# Mutating a minibinder against NapD

The target is the chaperone NapD from Gammaproteobacteria.

Target sequence: MSTGDEYHVASFVALVDHDEVSNVRSHIETLPGGEVHIQSETGKLVFTIEAPTHNHIAKQMDLLKDLQGMLSLAPVYHQYISE

Starting binder: SIKERRKIRKYFLIAVAIIAAFFAGYIDPESVREVIEKIASKFETDPDAKEIFEKLIENLDRNPEELREFLEELIEEYGDESLIEEVEKFFKSQ

In silico complex, binder last:
Amino acid sequence: MSTGDEYHVASFVALVDHDEVSNVRSHIETLPGGEVHIQSETGKLVFTIEAPTHNHIAKQMDLLKDLQGMLSLAPVYHQYISE
Amino acid sequence: SIKERRKIRKYFLIAVAIIAAFFAGYIDPESVREVIEKIASKFETDPDAKEIFEKLIENLDRNPEELREFLEELIEEYGDESLIEEVEKFFKSQ
């Protein structure tokens, strides 16, 4: 039985078209482990994704890049803890 | 408890990730402060953990090397060696 609990957190900065900010924010906040921490009036979102694996975060990043209104998406920091 | 340690670790990693965004020039210091203050409020029943995040807030205007040393001191108090190595790697790349 696997008890390898990894806990990954990655942070991102997204620039989102102002007409789509609410939709993109809602999408991120409905992701398992997604949380928006900062939303600027200019359409900048700073958010994190927590996940059990690196691959989960990588897949979410790839999907987010393709969202309507996503003008740019930059990963900032990714770290994990093994428990 | 394991759940309490995981909560502290989770929010410490989130705080470091937000500080990284600040050092990369994506957000301003007041936005960083507001996020970390919100994190600290999640620990109202754990004053030792709350103090970690309050100390981060008090030290956000230090230069990167001083902030790194301060973060490492906090991590030593909570005993997670993997976090120390990752903080060192992050700040050495600055």

All structures and effects on binding here are computed, reflecting a model's judgment of the interface rather than a measurement.

## 1. Position 17

What does glutamate in place of the binder's Ala17 do?

It ranks about the same, so the starting design remains the baseline. Alanine contacts the target's Ser11 and Tyr77. Glutamate also reaches Val9, Ala10 and Thr48 and hydrogen-bonds to Ser11 and Gln79. The cost of partly burying a charge may cancel these additions.

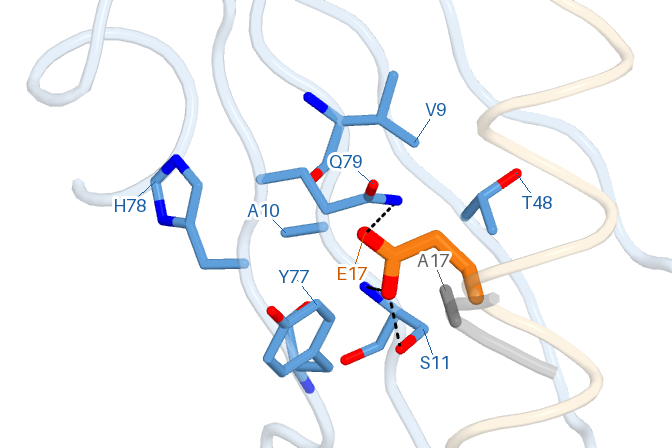
Ala17 (gray) to glutamate (orange), with target residues in blue, including Ser11, Tyr77 and Gln79. Only one of the repeated predictions is pictured each time, with dashes for its possible hydrogen bonds; the description keeps to bonds found in a majority of the models.

## 2. Position 90

How does the binder fare with lysine in place of Phe90?

The mutation is predicted to be harmless, but brings no gain and is not kept. Phenylalanine rests against the target's Tyr77, whereas lysine finds no lasting partner, suggesting that this ring contact is dispensable here.

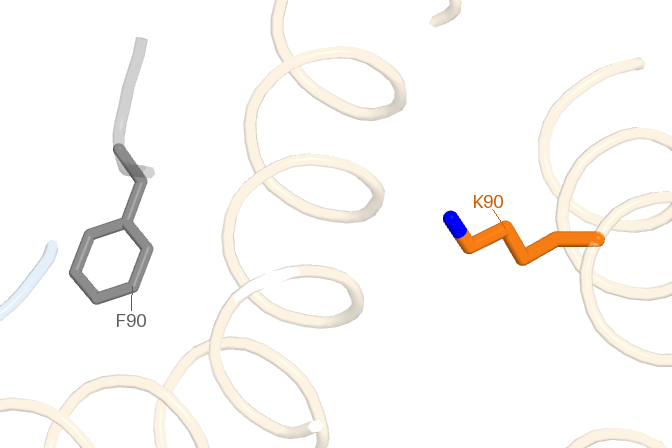
Phe90 to lysine, with the old binder overlaid on the new pose.

## 3. Position 75

What follows from alanine in place of the binder's Ile75?

This design ranks better and becomes the baseline. Neither side chain keeps contact with NapD, so the effect is presumably indirect, perhaps through helix repacking. The binder's Leu13, Ile14 and Ser82 gain contacts with the target's Gln79, His37 and Ile81, respectively, although binder Arg9 loses its salt bridge to Glu83.

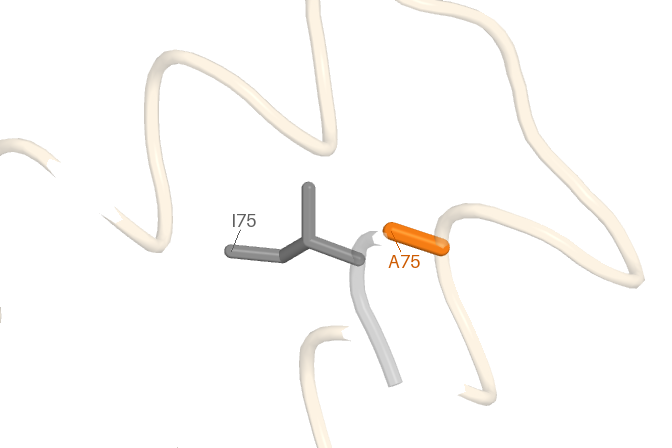
Ile75 to alanine, with no target residue close enough to draw.

## 4. Position 20

How does methionine in place of the binder's Ala20 compare?

It is a predicted loss, and alanine stays. Both lie against the target's Tyr77, so the longer chain finds no new partner. Its bulk may nudge the binder, whose Ser82 leaves the target's Ile81.

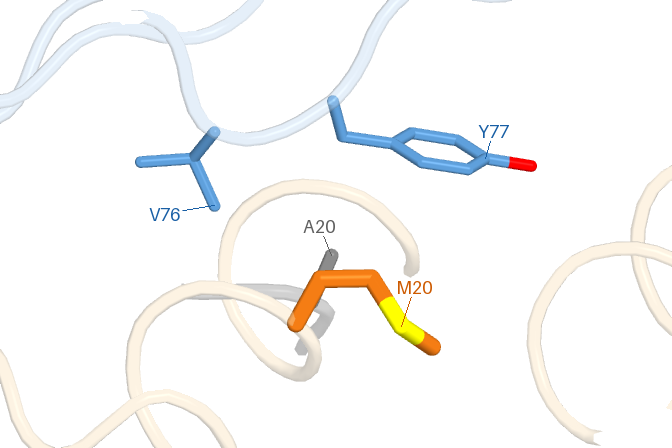
Ala20 to methionine beside the target's Val76 and Tyr77.

## 5. Position 89

What happens with leucine in place of the binder's Lys89?

The design ranks worse and is dropped. Lysine only grazes the target's Tyr77 and Tyr80, and leucine holds no contact. The binder's Leu13 and Phe90 lose backbone hydrogen bonds to NapD, though the local contacts do not explain why.

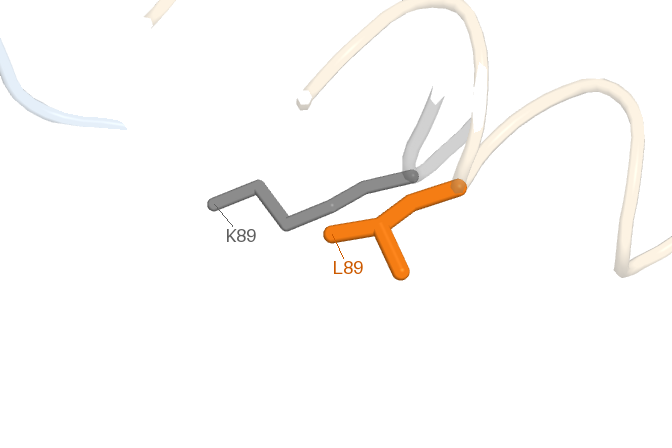
Lys89 to leucine, with the old binder overlaid on the new pose.

## 6. Position 27

What does methionine in place of Ile27, in a binder loop, do?

It gives a poorer predicted binder, so isoleucine remains. Methionine keeps the contact with the target's Ile38 and adds Val46, but the pose shifts and the binder's Leu13 and Phe90 lose backbone hydrogen bonds. Those losses may outweigh the extra packing.

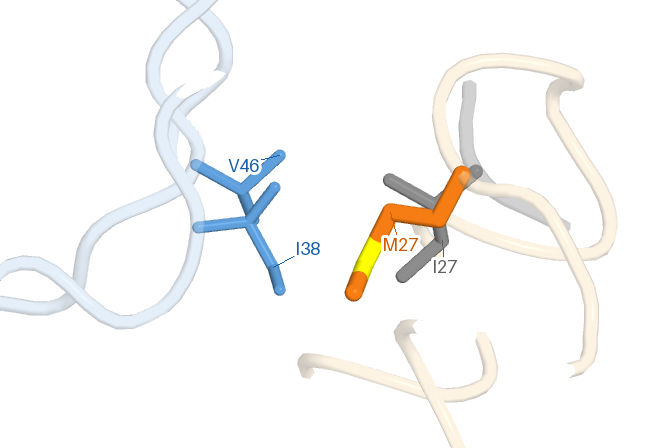
Ile27 to methionine near the target's Ile38 and Val46.

## 7. Position 86

How does glutamine in place of Glu86, in the binder's last helix, fare?

It is computed to be favorable and joins the baseline. Glutamate lies against the target's Gln79, while glutamine meets Ile81 and hydrogen-bonds to the backbone of Tyr80. An amide can donate a hydrogen bond where a carboxylate cannot, which plausibly suits this strand.

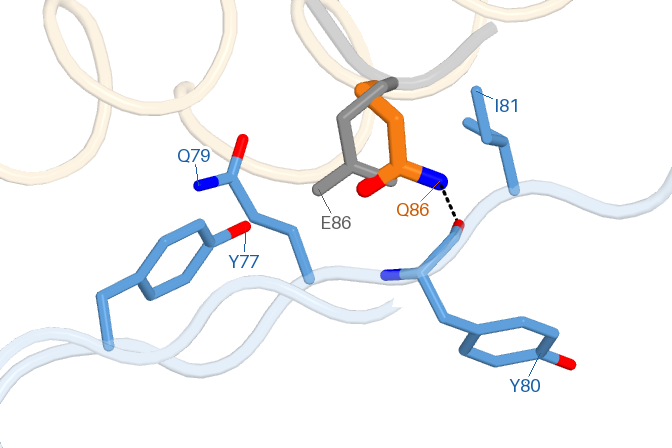
Glu86 to glutamine with the target's Tyr77, Gln79, Tyr80 and Ile81.

## 8. Position 13

What comes of isoleucine in place of Leu13, in the binder's first helix?

The design ranks far worse and is discarded. Isoleucine still touches the target's Val9 and Gln79 and adds Ile81, but loses Tyr7 and the backbone hydrogen bond to Gln79. The bond from binder Ala17 to target Ser11 also goes, suggesting that the new shape seats the helix poorly.

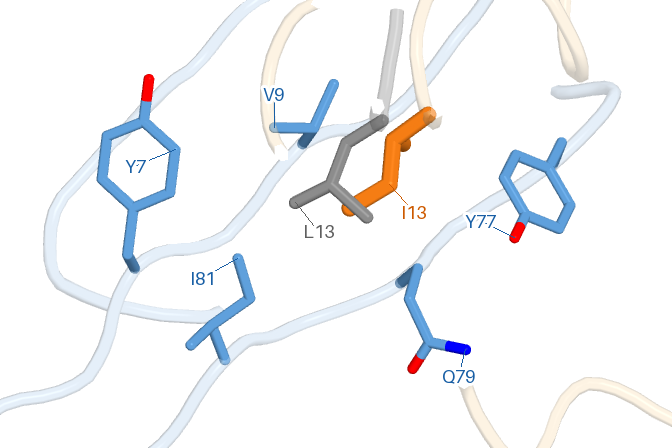
Leu13 to isoleucine among the target's Tyr7, Val9, Gln79 and Ile81.

## 9. Position 10

What about phenylalanine in place of the binder's Lys10?

The predicted loss is large, and lysine stays. Lysine forms a salt bridge with the target's Glu50, which an uncharged ring cannot replace. That is a likely cause, but the variant cannot be placed reliably on NapD, so its contacts are unknown.

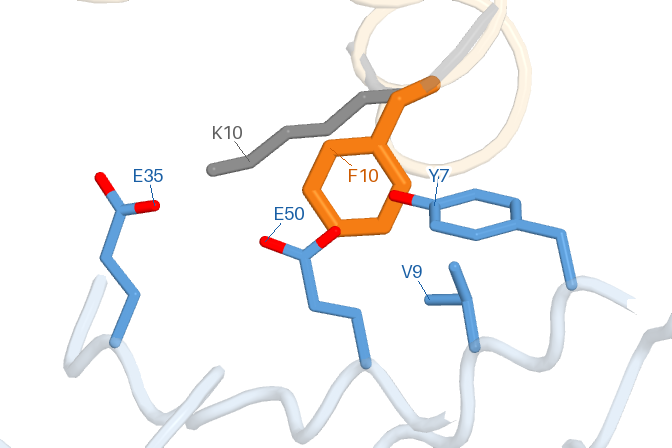
Lys10 to phenylalanine, overlaid on the earlier pose near the target's Tyr7, Val9, Glu35 and Glu50.

## 10. Position 18

How does the binder respond to methionine in place of Ile18?

The mutation is computed to be unfavorable and is left out. Methionine retains the target's His37 and also reaches Val46, but binder Ala17 loses its backbone hydrogen bond to target Ser11. Fitting the longer chain may disturb its neighbors.

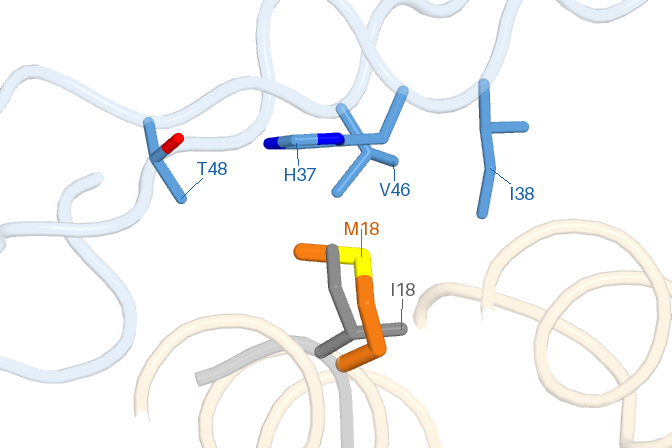
Ile18 to methionine beside the target's His37, Ile38, Val46 and Thr48.

## 11. Positions 10 and 90

What if the binder has both glutamate in place of Lys10 and leucine in place of Phe90?

The pair ranks far worse, and neither is kept. In a different pose, Glu10 meets the target's Tyr7, Val9 and Tyr77 instead of Glu50, while Leu90 lacks phenylalanine's contact with Tyr77. Repulsion from Glu50 is plausible, but the mutations' effects cannot be separated.

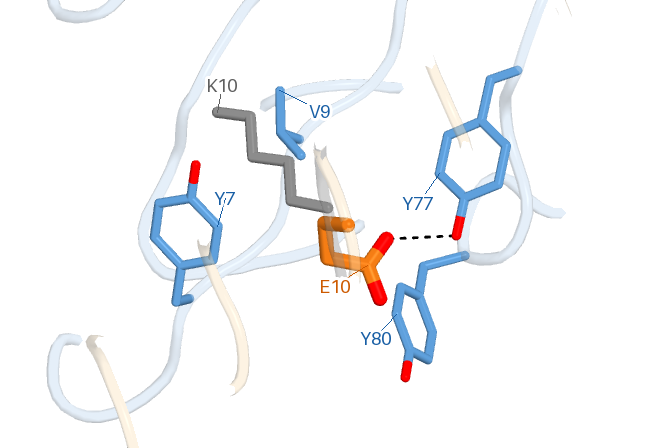
Lys10 to glutamate near the target's Tyr7, Val9 and Tyr77, with the old binder overlaid on the new pose.

## 12. Position 31

What does isoleucine in place of Ser31, in the binder's second helix, do?

It is predicted to be very harmful, so serine remains. Both touch the target's Ile38, and binder Leu13 even gains a contact with target Ile81. Crowding is possible, but the contacts leave this result unexplained.

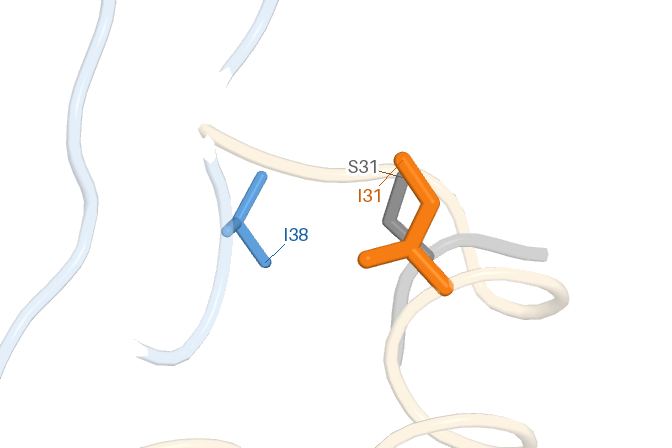
Ser31 to isoleucine next to the target's Ile38.

## 13. Position 13

How does threonine in place of the binder's Leu13 fare?

This is a far better predicted binder and the new baseline. Leucine contacts the target's Tyr7, Val9 and Gln79. In a shifted pose, threonine nestles against Val9, Ala10 and Tyr77, hydrogen-bonds to Gln79 and makes a backbone hydrogen bond to Ser11. The binder's Arg5, Arg6 and Arg9 gain contacts too.

Isoleucine shares threonine's branching yet ranks far worse, so the advantage probably lies in the smaller size, the hydroxyl, or both.

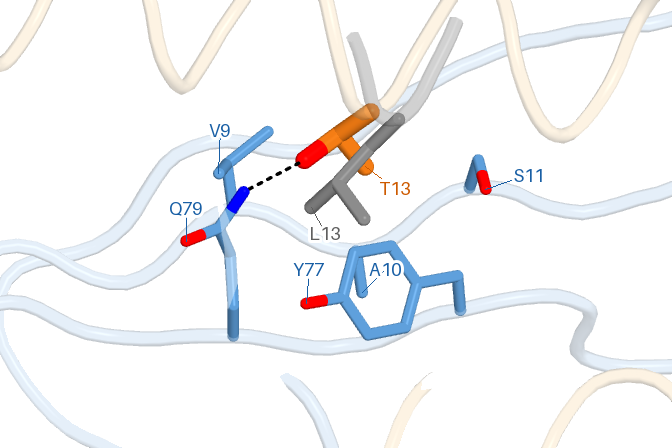
Leu13 to threonine by the target's Val9, Ser11, Tyr77 and Gln79, with the old binder overlaid on the new pose.

## 14. Position 17

What happens with glycine in place of the binder's Ala17?

The predicted effect is neutral, and alanine stays. Alanine now sits against the target's Val76. Glycine merely brushes that area, but binder Ala20 picks up Val76, perhaps compensating.

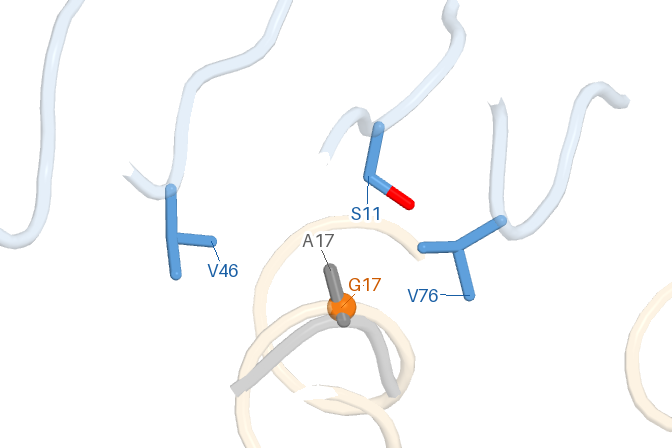
Ala17 to glycine near the target's Ser11, Val46 and Val76.

## 15. Position 83

How does glutamine in place of the binder's Leu83 compare?

It ranks far worse and is set aside. Both touch the target's Tyr77, but a polar amide probably suits the ring less well. Nearby, the binder's Tyr78 and Asp80 lose hydrogen bonds to the target's Gln79 and Tyr77.

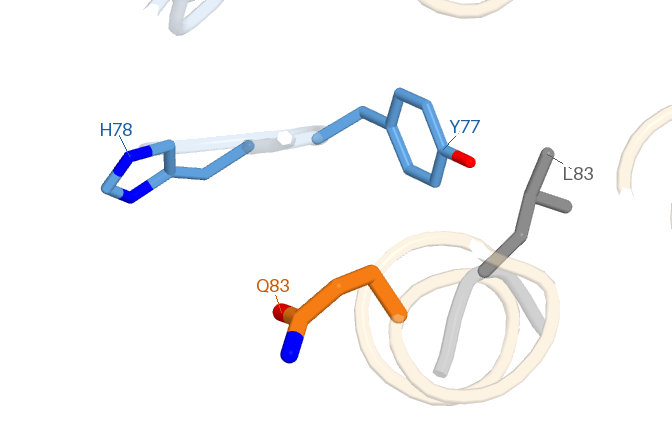
Leu83 to glutamine beside the target's Tyr77 and His78.

## 16. Position 86

What follows from arginine in place of the binder's Gln86?

It is computed to be strongly unfavorable, so glutamine remains. Glutamine now rests on the target's Tyr77 and hydrogen-bonds to the backbone of His78. Arginine reaches Gln79 and Tyr80 and forms other hydrogen bonds, but gives up that one. The binder's Phe12, Ala17 and Ile18 lose packing, suggesting that the long chain unsettles the first helix.

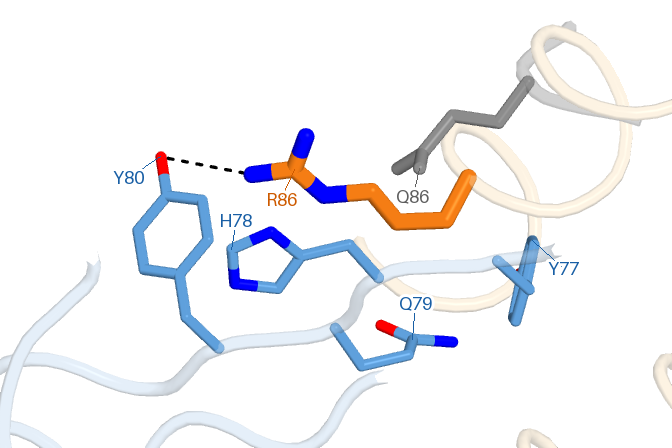
Gln86 to arginine along the target's Tyr77 to Tyr80, with the old binder overlaid on the new pose.

## 17. Position 26

What does glutamate in place of Tyr26, in a binder loop, do?

The result is a large predicted loss, leaving the baseline unchanged. Tyrosine touches the target's Val13 and Lys44. Glutamate forms a salt bridge with Lys44 but leaves Val13, and binder Thr13 loses its hold on target Ala10 and Ser11. The charge pair apparently cannot offset that disruption.

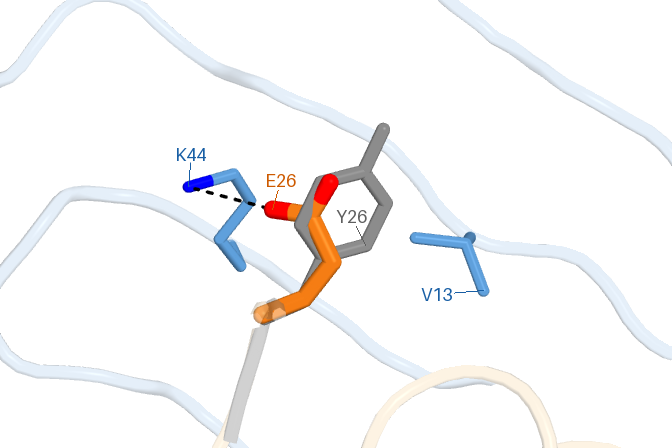
Tyr26 to glutamate with the target's Val13 and Lys44.

## 18. Positions 5 and 26

What if the binder has both methionine in place of Arg5 and leucine in place of Tyr26?

Together they are predicted to be helpful, and both are kept. Met5, like arginine, lies against the target's Ile81 and may suit that nonpolar partner better. Leu26 keeps the target's Lys44 but not Val13, so that contact seems nonessential. Neither mutation is tested alone, so neither can take the credit.

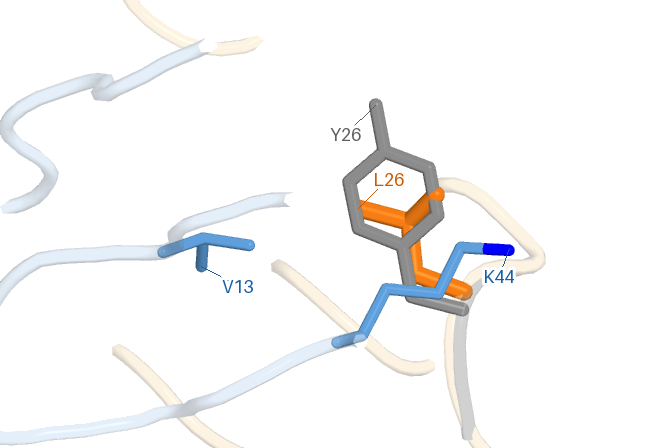
Tyr26 to leucine with the target's Val13 and Lys44.

## What NapD wants from a binder

Design 18 is the best overall and ranks far better than the start, with a confidently predicted interface. It carries Met5, Thr13, Leu26, Ala75 and Gln86.

Final binder: SIKEMRKIRKYFTIAVAIIAAFFAGLIDPESVREVIEKIASKFETDPDAKEIFEKLIENLDRNPEELREFLEELAEEYGDESLIEQVEKFFKSQ

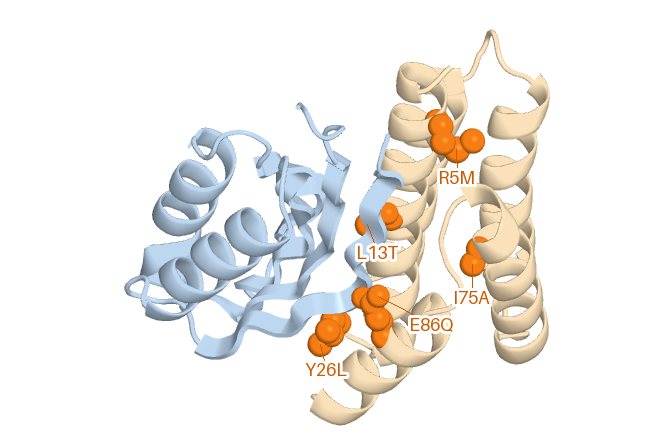
The final complex, with NapD pale blue, the binder pale orange and the mutated side chains as orange spheres.

The predictions favor a first helix seated on NapD's strands, with small, polar threonine at binder position 13 near the target's Ser11 and Gln79, and lysine at 10 pairing with the target's Glu35 and Glu50. In the last helix, they favor leucine at 83 against the target's Tyr77 and glutamine at 86 bonding to the target's backbone. They also prefer small residues at binder positions 20, 31 and 75, isoleucine at 18 and 27 by the target's Ile38, and Met5 and Leu26 as a pair. Binder positions 17 and 90 appear more tolerant in the poses tested.

The predictions argue against removing the binder's Lys10, and against isoleucine at 13 or 31, methionine at 18, 20 or 27, glutamate at 26, glutamine at 83, arginine at 86 and leucine at 89. Extra local contacts tend to bring no predicted gain when backbone hydrogen bonds are lost elsewhere.